# Designing a minibinder against a bacterial ACT domain-containing protein

A glycine, with no side chain to cover its backbone, lies midway along a strand in the binding site of the target, a bacterial ACT domain-containing protein. All structures and binding changes described here are computed predictions, not laboratory observations.

Target sequence: MMGRKEVSTMKELRFTVKNQPGTLAKVAAALGEERVNIDGIAGVGVEDSGLIRLVTDNPGKARRVLQNLALDFEESEALVIDIPNHPGELTALLDRFANDGINVESCYAGVERNKLVLTVDDIALAKQILRIA

Starting binder, 67 residues: SKKENWIFIMVKKDFDREKLPEILRLLKEELEAQGNEIVDIEFETFKDANGDEYKFVVIYFRPKKEN

A model of the two together, with the target as the first chain:
Amino acid sequence: MMGRKEVSTMKELRFTVKNQPGTLAKVAAALGEERVNIDGIAGVGVEDSGLIRLVTDNPGKARRVLQNLALDFEESEALVIDIPNHPGELTALLDRFANDGINVESCYAGVERNKLVLTVDDIALAKQILRIA
Amino acid sequence: SKKENWIFIMVKKDFDREKLPEILRLLKEELEAQGNEIVDIEFETFKDANGDEYKFVVIYFRPKKEN
């Protein structure tokens, strides 16, 4: 039986960078100079570009940092969920989403101990599923 | 000049060790389902200007060569 999980959301910023040495470090340095904590970050680089996903404790400052770097970005909600400390619990959740037709776009470590950041194509349905025991 | 494909994720130091292997397995399965092969997996550490430490898992991959 899958128990009810604590569900919250945070703002995720998504932006594209050139796939070249030093680009990610420049963004991280700019965030650090403004004292913006990175509460979650993931990226994928293919050919000449990289797509970065960022969750932070201060999305307002993060937006300004990206703007000052002339980086275009998009925002969306990301799910922040508490996963029980048992093997297979994440797989079971992701299988449930797949069975209900929800695509998981990314999964990475999140804001607090034992929390994951998930982005999905249908966040409203995902929230409903997570609230149902 | 060939560019290396990569995916990275940040791993907080209090992250449960069992969750990380499960995430990596699922990510590897997805990359392979998309026609890729894993080239390397690295663990890297970055320290920002505030002295906060971030740990990363970086997965390098490339398209499989087919017949």
């Amino acid at each position: 039986m899958m128990g009810r999980k604590e569900v919250s959301t945070m703002k995720e910023l998504r932006f594209t960078v050139k796939n070249q040495p030093g680009t990610l470090a420049k963004v991280a340095a700019a965030l650090g100079e403004e004292r913006v904590n990175i509460d979650g970050i993931a990226g994928v680089g293919v050919e000449d570009s990289g797509l970065i996903r960022l969750v932070t404790d201060n999305p307002g400052k993060a937006r300004r940092v990206l703007q000052n770097l002339a980086l275009d970005f998009e925002e969306s909600e990301a799910l922040v969920i508490d996963i029980p400390n048992h093997p297979g619990e994440l797989t079971a959740l992701l299988d449930r989403f797949a069975n209900d037709g929800i695509n998981v776009e990314s999964c990475y470590a999140g804001v607090e101990r034992n929390k994951l950041v998930l982005t999905v194509d249908d966040i409203a349905l995902a929230k409903q599923i997570l609230r149902i025991a | 000049s060939k560019k290396e494909n990569w995916i990275f994720i940040m791993v907080k130091k209090d992250f449960d060790r069992e969750k990380l292997p499960e995430i990596l397995r699922l990510l590897k399965e997805e990359l392979e389902a998309q026609g890729n092969e894993i080239v390397d997996i690295e663990f890297e550490t970055f320290k920002d200007a505030n002295g906060d430490e971030y740990k990363f898992v970086v997965i390098y991959f490339r398209p499989k060569k087919e017949n």

That glycine is target Gly43. The binder's first strand runs alongside it, with Trp6, Phe8 and Met10 forming backbone hydrogen bonds to target Gly45, Gly43 and Ile41, respectively. The binder's first helix lies against target Ile83, Leu90 and Thr91. Each round mutates the best design so far, called the reference.

Round 1. The Leu27Gln + Ala49Pro variant's predicted affinity for the target increases. In the binder's helix, Leu27 has no lasting contact, whereas Gln27 grazes target Cys107. In a loop, Pro49 rests against target Gly32, which alanine only brushed. Proline may also stiffen the loop, but either mutation could account for the gain. Both are carried forward.

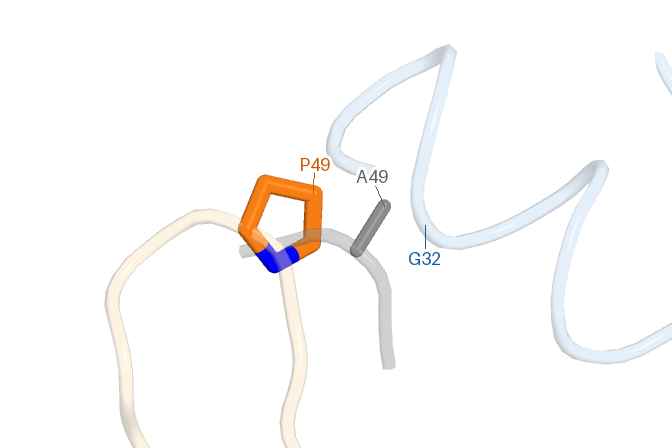
Ala49Pro beside target Gly32, with the old side chain gray, the new one orange and the target's residues blue. Throughout, dashed lines are the polar contacts of just the one model drawn; the description keeps to bonds found in a majority of the models.

Round 2. Glu4Ile + Val11Trp, compared with the reference, is predicted to reduce affinity sharply. Binder loop residue Glu4 lightly touches target Asn19, and first-strand Val11 skims target Gly110 and Val111. The variant cannot be placed reliably on the target, so crowding by the bulky tryptophan is only a guess. The reference stands.

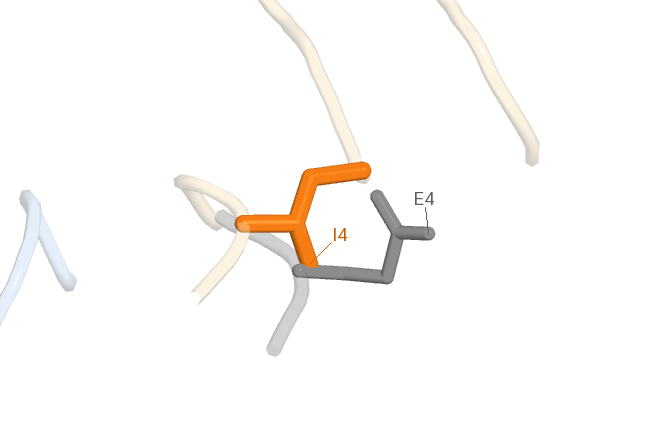
Glu4Ile, with no target residue near enough to draw.

Round 3. For the Met10Gln variant, predicted affinity relative to the reference falls steeply. Met10, in the binder's first strand, nestles against target Ile38 and Ile41; with glutamine, no dependable complex emerges. The side chains are similar in length, so the likely problem is a polar amide facing hydrocarbons that cannot hydrogen-bond to it. Methionine stays.

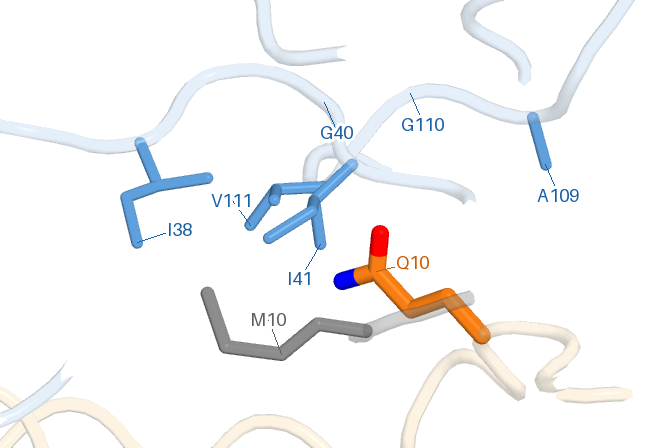
Met10Gln among target Ile38, Gly40, Ile41 and Val111.

Round 4. The Asn5Gly variant's modelled affinity decreases. Early in the binder's first strand, Asn5 leans on target Val46 and hydrogen-bonds to the backbone of target Glu47. Glycine merely skims target Gly45 and Val46. Losing the side chain, and perhaps loosening the strand, seems to outweigh new packing between binder Lys19 and target Ile83. Asn5 is retained.

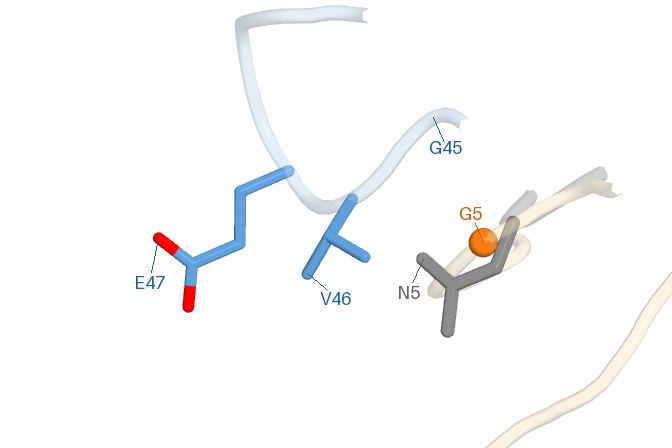
Asn5Gly alongside target Gly45, Val46 and Glu47.

Round 5. Trp6Leu + Glu22Asp is predicted to bind more weakly than the reference. Binder Trp6 hydrogen-bonds to target Asn19 and covers a patch including Leu24, Gly43 to Gly45 and Ile52. Leucine keeps only the backbone bond to Gly45. In the helix, the shorter Asp22 loses Glu22's bonds to target Asn85 and Gly88 and scarcely reaches Pro87 and Leu90. Either loss could matter, and neither mutation is kept.

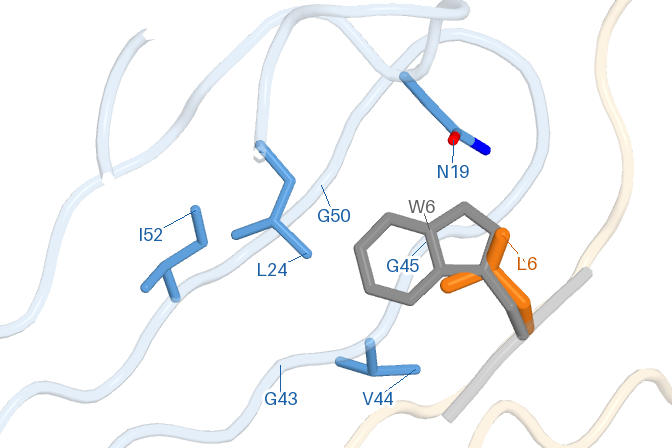
Trp6Leu with target Asn19, Leu24, Gly43 to Gly45 and Ile52.

Round 6. For the Val58Thr variant, computed affinity relative to the reference rises. Neither residue, in the binder's third strand, makes sustained contact with the target, so the effect is presumably indirect. Elsewhere, binder Phe15 and Lys19 gain packing against target Ile83, and binder Asp16 gains a backbone bond with target Arg113. This becomes the reference.

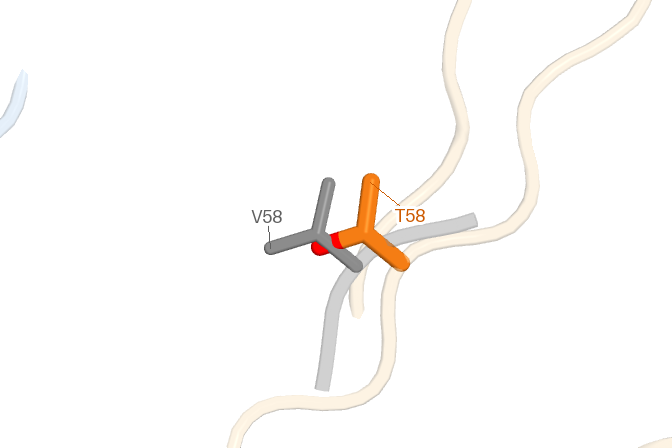
Val58Thr, with no target residue within drawing distance.

Round 7. The Lys3Glu + Gln27Leu variant's predicted affinity decreases greatly. Binder loop residue 3 loses light contact with target Asn19, Glu47 and Asp48, and residue 27 with target Cys107 and Tyr108. Binder Ile23 also leaves target Ile83 and Leu116. The target's acidic loop may repel Glu3, but that cannot be separated from the return to Leu27. Both mutations are dropped.

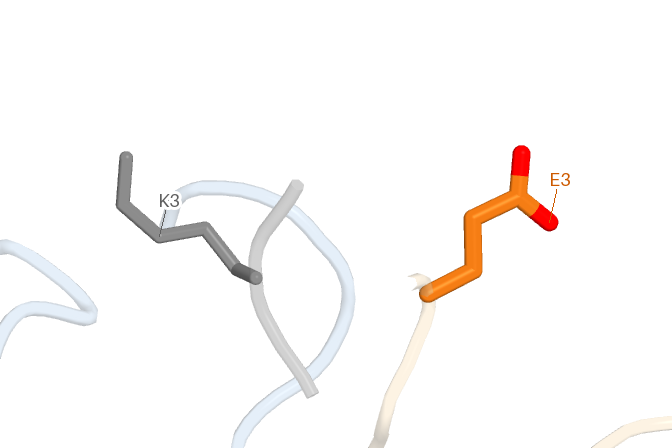
Lys3Glu, with the old binder overlaid on the new pose and no target residue close enough to draw.

Round 8. Phe8Ile + Leu26Lys, compared with the reference, is predicted to reduce affinity severely. Binder Phe8 lies over target Leu24, Ile41, Ala42, Gly43 and Ile52, while helix residue Leu26 meets target Leu90. The variant has no trustworthy modelled position. Removing a flat ring and putting charge beside a hydrophobic residue are both plausible costs. The reference is unchanged.

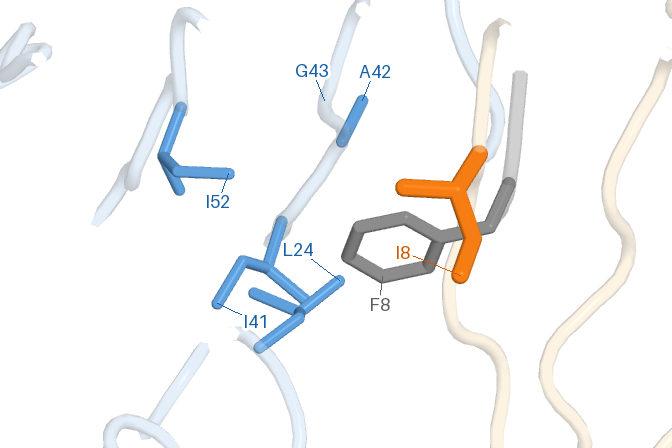
Phe8Ile amid target Leu24, Ile41, Ala42, Gly43 and Ile52.

Round 9. For the Phe15Val + Ile23Leu variant, expected affinity falls far below the reference. Binder Phe15, in the loop before the helix, spans target Ile83, Ala109 and Glu112 to Asn114; the smaller valine just grazes Arg113. Helix residue 23 keeps target Ala109 but trades Ile83 and Leu116 for Leu90. Lost ring packing is a likely contributor, though it is not tested alone. Neither mutation survives.

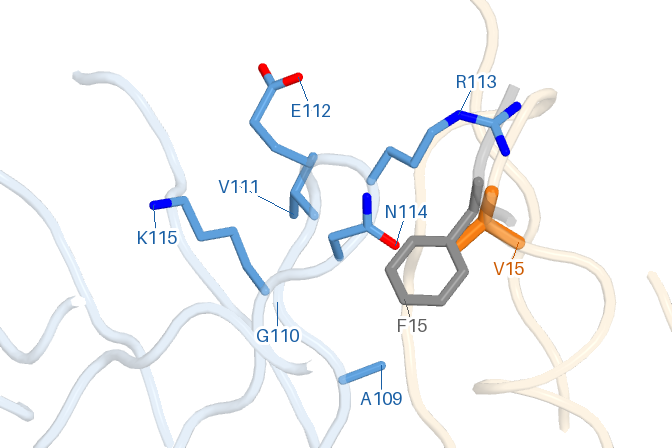
Phe15Val beside target Ala109 through Lys115.

Round 10. The Glu22Tyr + Phe61Leu variant's computed affinity decreases sharply. Binder Glu22 hydrogen-bonds to the backbone of target Gly88 and rests on Leu90, near a helix start, where negative charge is often favorable. Binder Phe61, in the third strand, brushes target Val44 to Val46. Without a reliable model of the new complex, the cause remains open. Both originals stay.

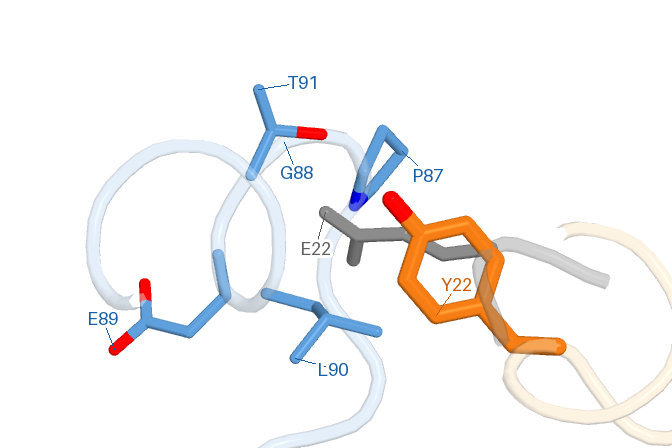
Glu22Tyr next to target Pro87 through Thr91.

Round 11. Trp6Gln + Lys12Met, compared with the reference, is predicted to reduce affinity greatly. Binder Gln6 preserves the hydrogen bonds to target Asn19 and Gly45 but loses tryptophan's packing. Further along that strand, Met12 holds target Val111 but cannot form lysine's salt bridge with Glu112. The surviving hydrogen bonds are apparently insufficient, and the pair is discarded.

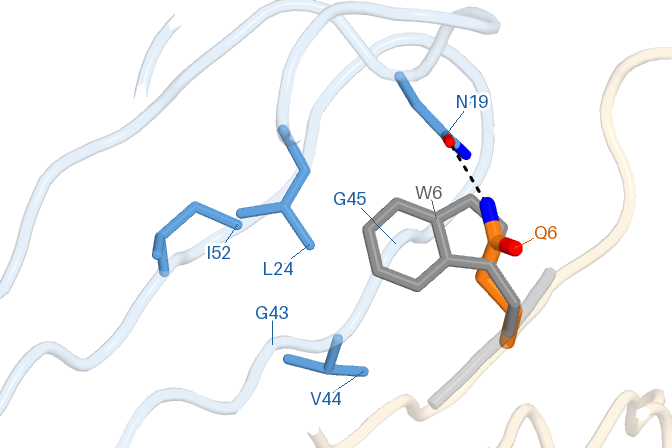
Trp6Gln with target Asn19, Leu24, Gly43 to Gly45 and Ile52.

Round 12. For the Lys19Phe variant, predicted affinity relative to the reference falls. In the binder's helix, Lys19 lies against target Ile83 and bonds to its backbone. Phenylalanine instead meets target Asn114 and Leu116, while binder Phe15 loses target Ile83, Ala109 and Glu112. The new ring may displace its neighbor. The mutation is set aside.

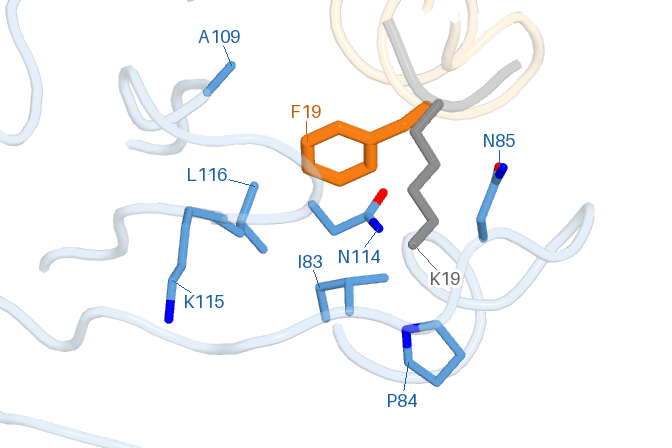
Lys19Phe near target Ile83, Ala109, Asn114 and Leu116.

Round 13. The Met10Gln variant's predicted affinity again decreases steeply, now against a reference carrying Thr58. Binder Met10 packs and pairs backbones with target Ile41, and glutamine once more yields no credible arrangement. The repeat supports a preference for a nonpolar side chain here, and methionine remains.

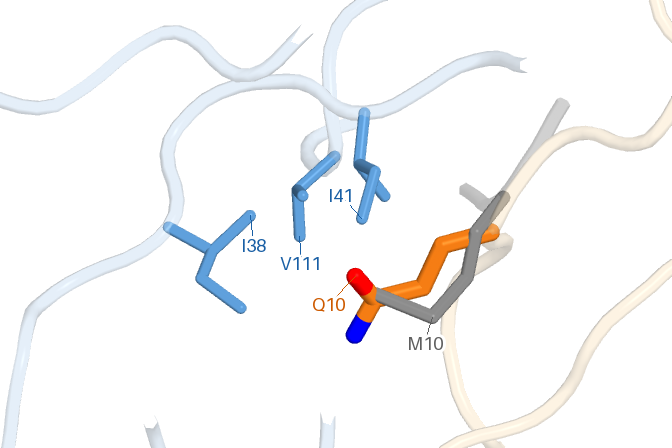
Met10Gln beside target Ile38, Ile41 and Val111.

Round 14. Lys19Leu, compared with the reference, is predicted to enhance affinity. This helix position gives up its hydrogen bond but now fits against target Ile83, Leu90 and Asn114, and binder Asp16 gains a bond to target Asn85. Binder Phe15 and Ile23 lose target Ile83, yet Phe15 keeps its other partners. Leucine probably supplies hydrophobic contact without phenylalanine's disruptive bulk. It joins the reference.

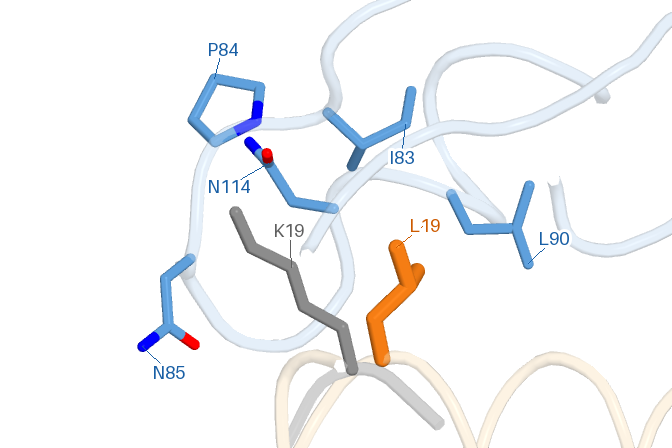
Lys19Leu among target Ile83, Asn85, Leu90 and Asn114.

Round 15. For the Val11Lys variant, modelled affinity relative to the reference falls sharply. Binder Val11 only skims target Ala109 to Val111, whereas lysine hydrogen-bonds to the backbones of target Gly110 and Glu112. However, binder Phe15 loses target Ala109, Glu112 and Arg113, suggesting that the new bonds displace more valuable packing. Valine is kept.

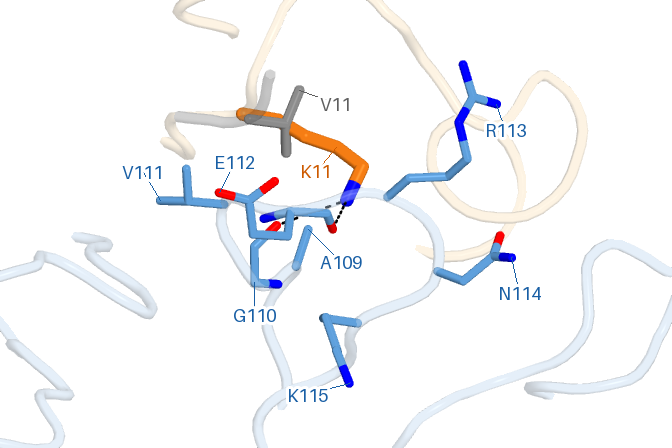
Val11Lys facing target Ala109 through Lys115.

Round 16. The Lys12Thr + Arg25Leu variant's expected affinity decreases greatly. Binder Thr12 still touches target Val111 but loses the backbone bond to it and the salt bridge to Glu112. Helix residue 25 loses a faint contact with target Thr91, and binder Phe15 leaves target Glu112 and Arg113. As in round 11, a second mutation obscures Lys12's share. The reference holds.

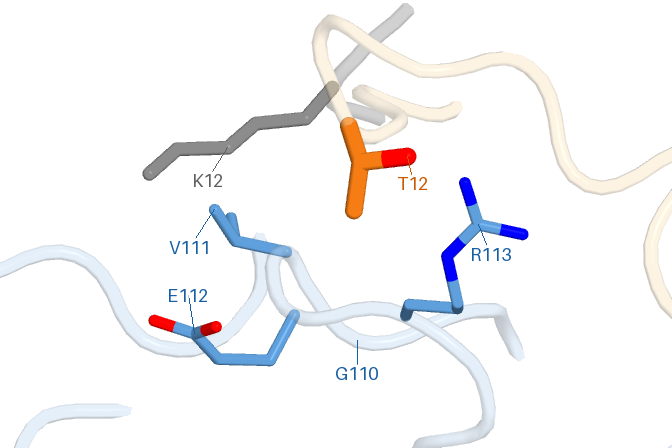
Lys12Thr by target Gly110 through Arg113.

Round 17. Phe61Asp, compared with the reference, is predicted to reduce affinity severely. Binder Phe61 has only glancing contact with target Val44 to Val46, and aspartate has none that lasts. Binder residues 3 to 5 also lose contacts with target Asn19 and Glu47. The ring may brace the binder's first strand in a way a small, charged group cannot. Phenylalanine stays.

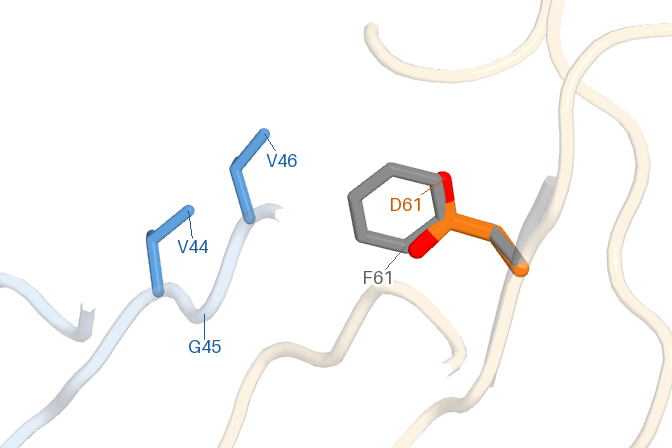
Phe61Asp near target Val44, Gly45 and Val46.

Round 18. For the Asp16Leu variant, predicted affinity falls far below the reference. At this binder loop position, leucine retains packing against target Asn85 and Asn114 and the backbone bond with Arg113, but loses the hydrogen bond to Asn85. Binder Glu22 also switches its bond from target Gly88 to Thr91. These polar surroundings appear to suit aspartate, which remains.

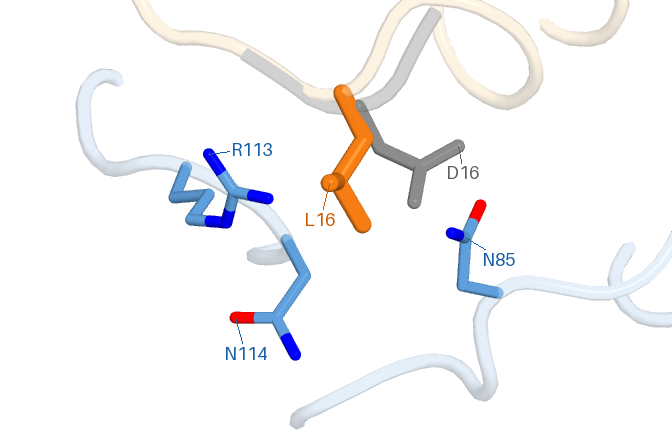
Asp16Leu with target Asn85, Arg113 and Asn114.

Round 19. The Leu26Phe + Glu30Gln variant's predicted affinity is roughly maintained. In the binder's helix, residue 26 moves from target Leu90 to Leu94 and Cys107, while residue 30 has no lasting contact in either form. Binder Leu19 loses target Leu90, so gains and losses in packing may cancel. The reference is retained.

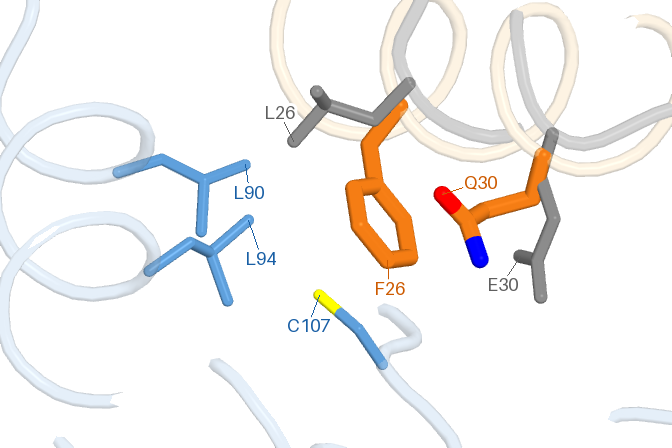
Leu26Phe + Glu30Gln with target Leu90, Leu94 and Cys107.

The best design comes from round 14. It carries Lys19Leu + Leu27Gln + Ala49Pro + Val58Thr, has a confidently modelled interface, and is predicted to bind far better than the starting binder.

Final sequence: SKKENWIFIMVKKDFDRELLPEILRLQKEELEAQGNEIVDIEFETFKDPNGDEYKFVTIYFRPKKEN

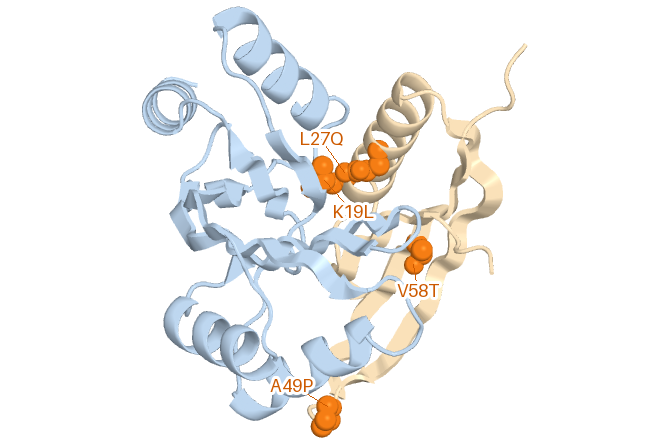
The whole final complex, with the target pale blue, the binder pale orange and side chains that differ from the start as orange spheres.

For this target, the predictions favor a binder strand paired with the target strand around Gly43. It carries aromatic rings at positions 6 and 8, where the target's glycines plausibly leave room, nonpolar methionine at 10 and hydrogen-bonding asparagine at 5. Further on, they favor binder Lys12 opposite target Glu112, Phe15 against target Ala109 and the adjoining loop, and Asp16 bonded to target Asn85. The preferred helix offers medium-sized hydrophobic residues at 19 and 23, leucine or perhaps phenylalanine at 26, and Glu22 and Gln27 for bonds to the target's backbone. Evidence is most direct at binder positions 5, 10, 16 and 19, since the others changed only in pairs.

The predictions disfavor shrinking the aromatic rings, or giving the binder glycine at 5, a polar amide at 10, leucine at 16 or aspartate in place of Phe61. They also argue against side chains that appear to unseat binder Phe15, such as lysine at 11 or phenylalanine at 19, even when these make new contacts of their own.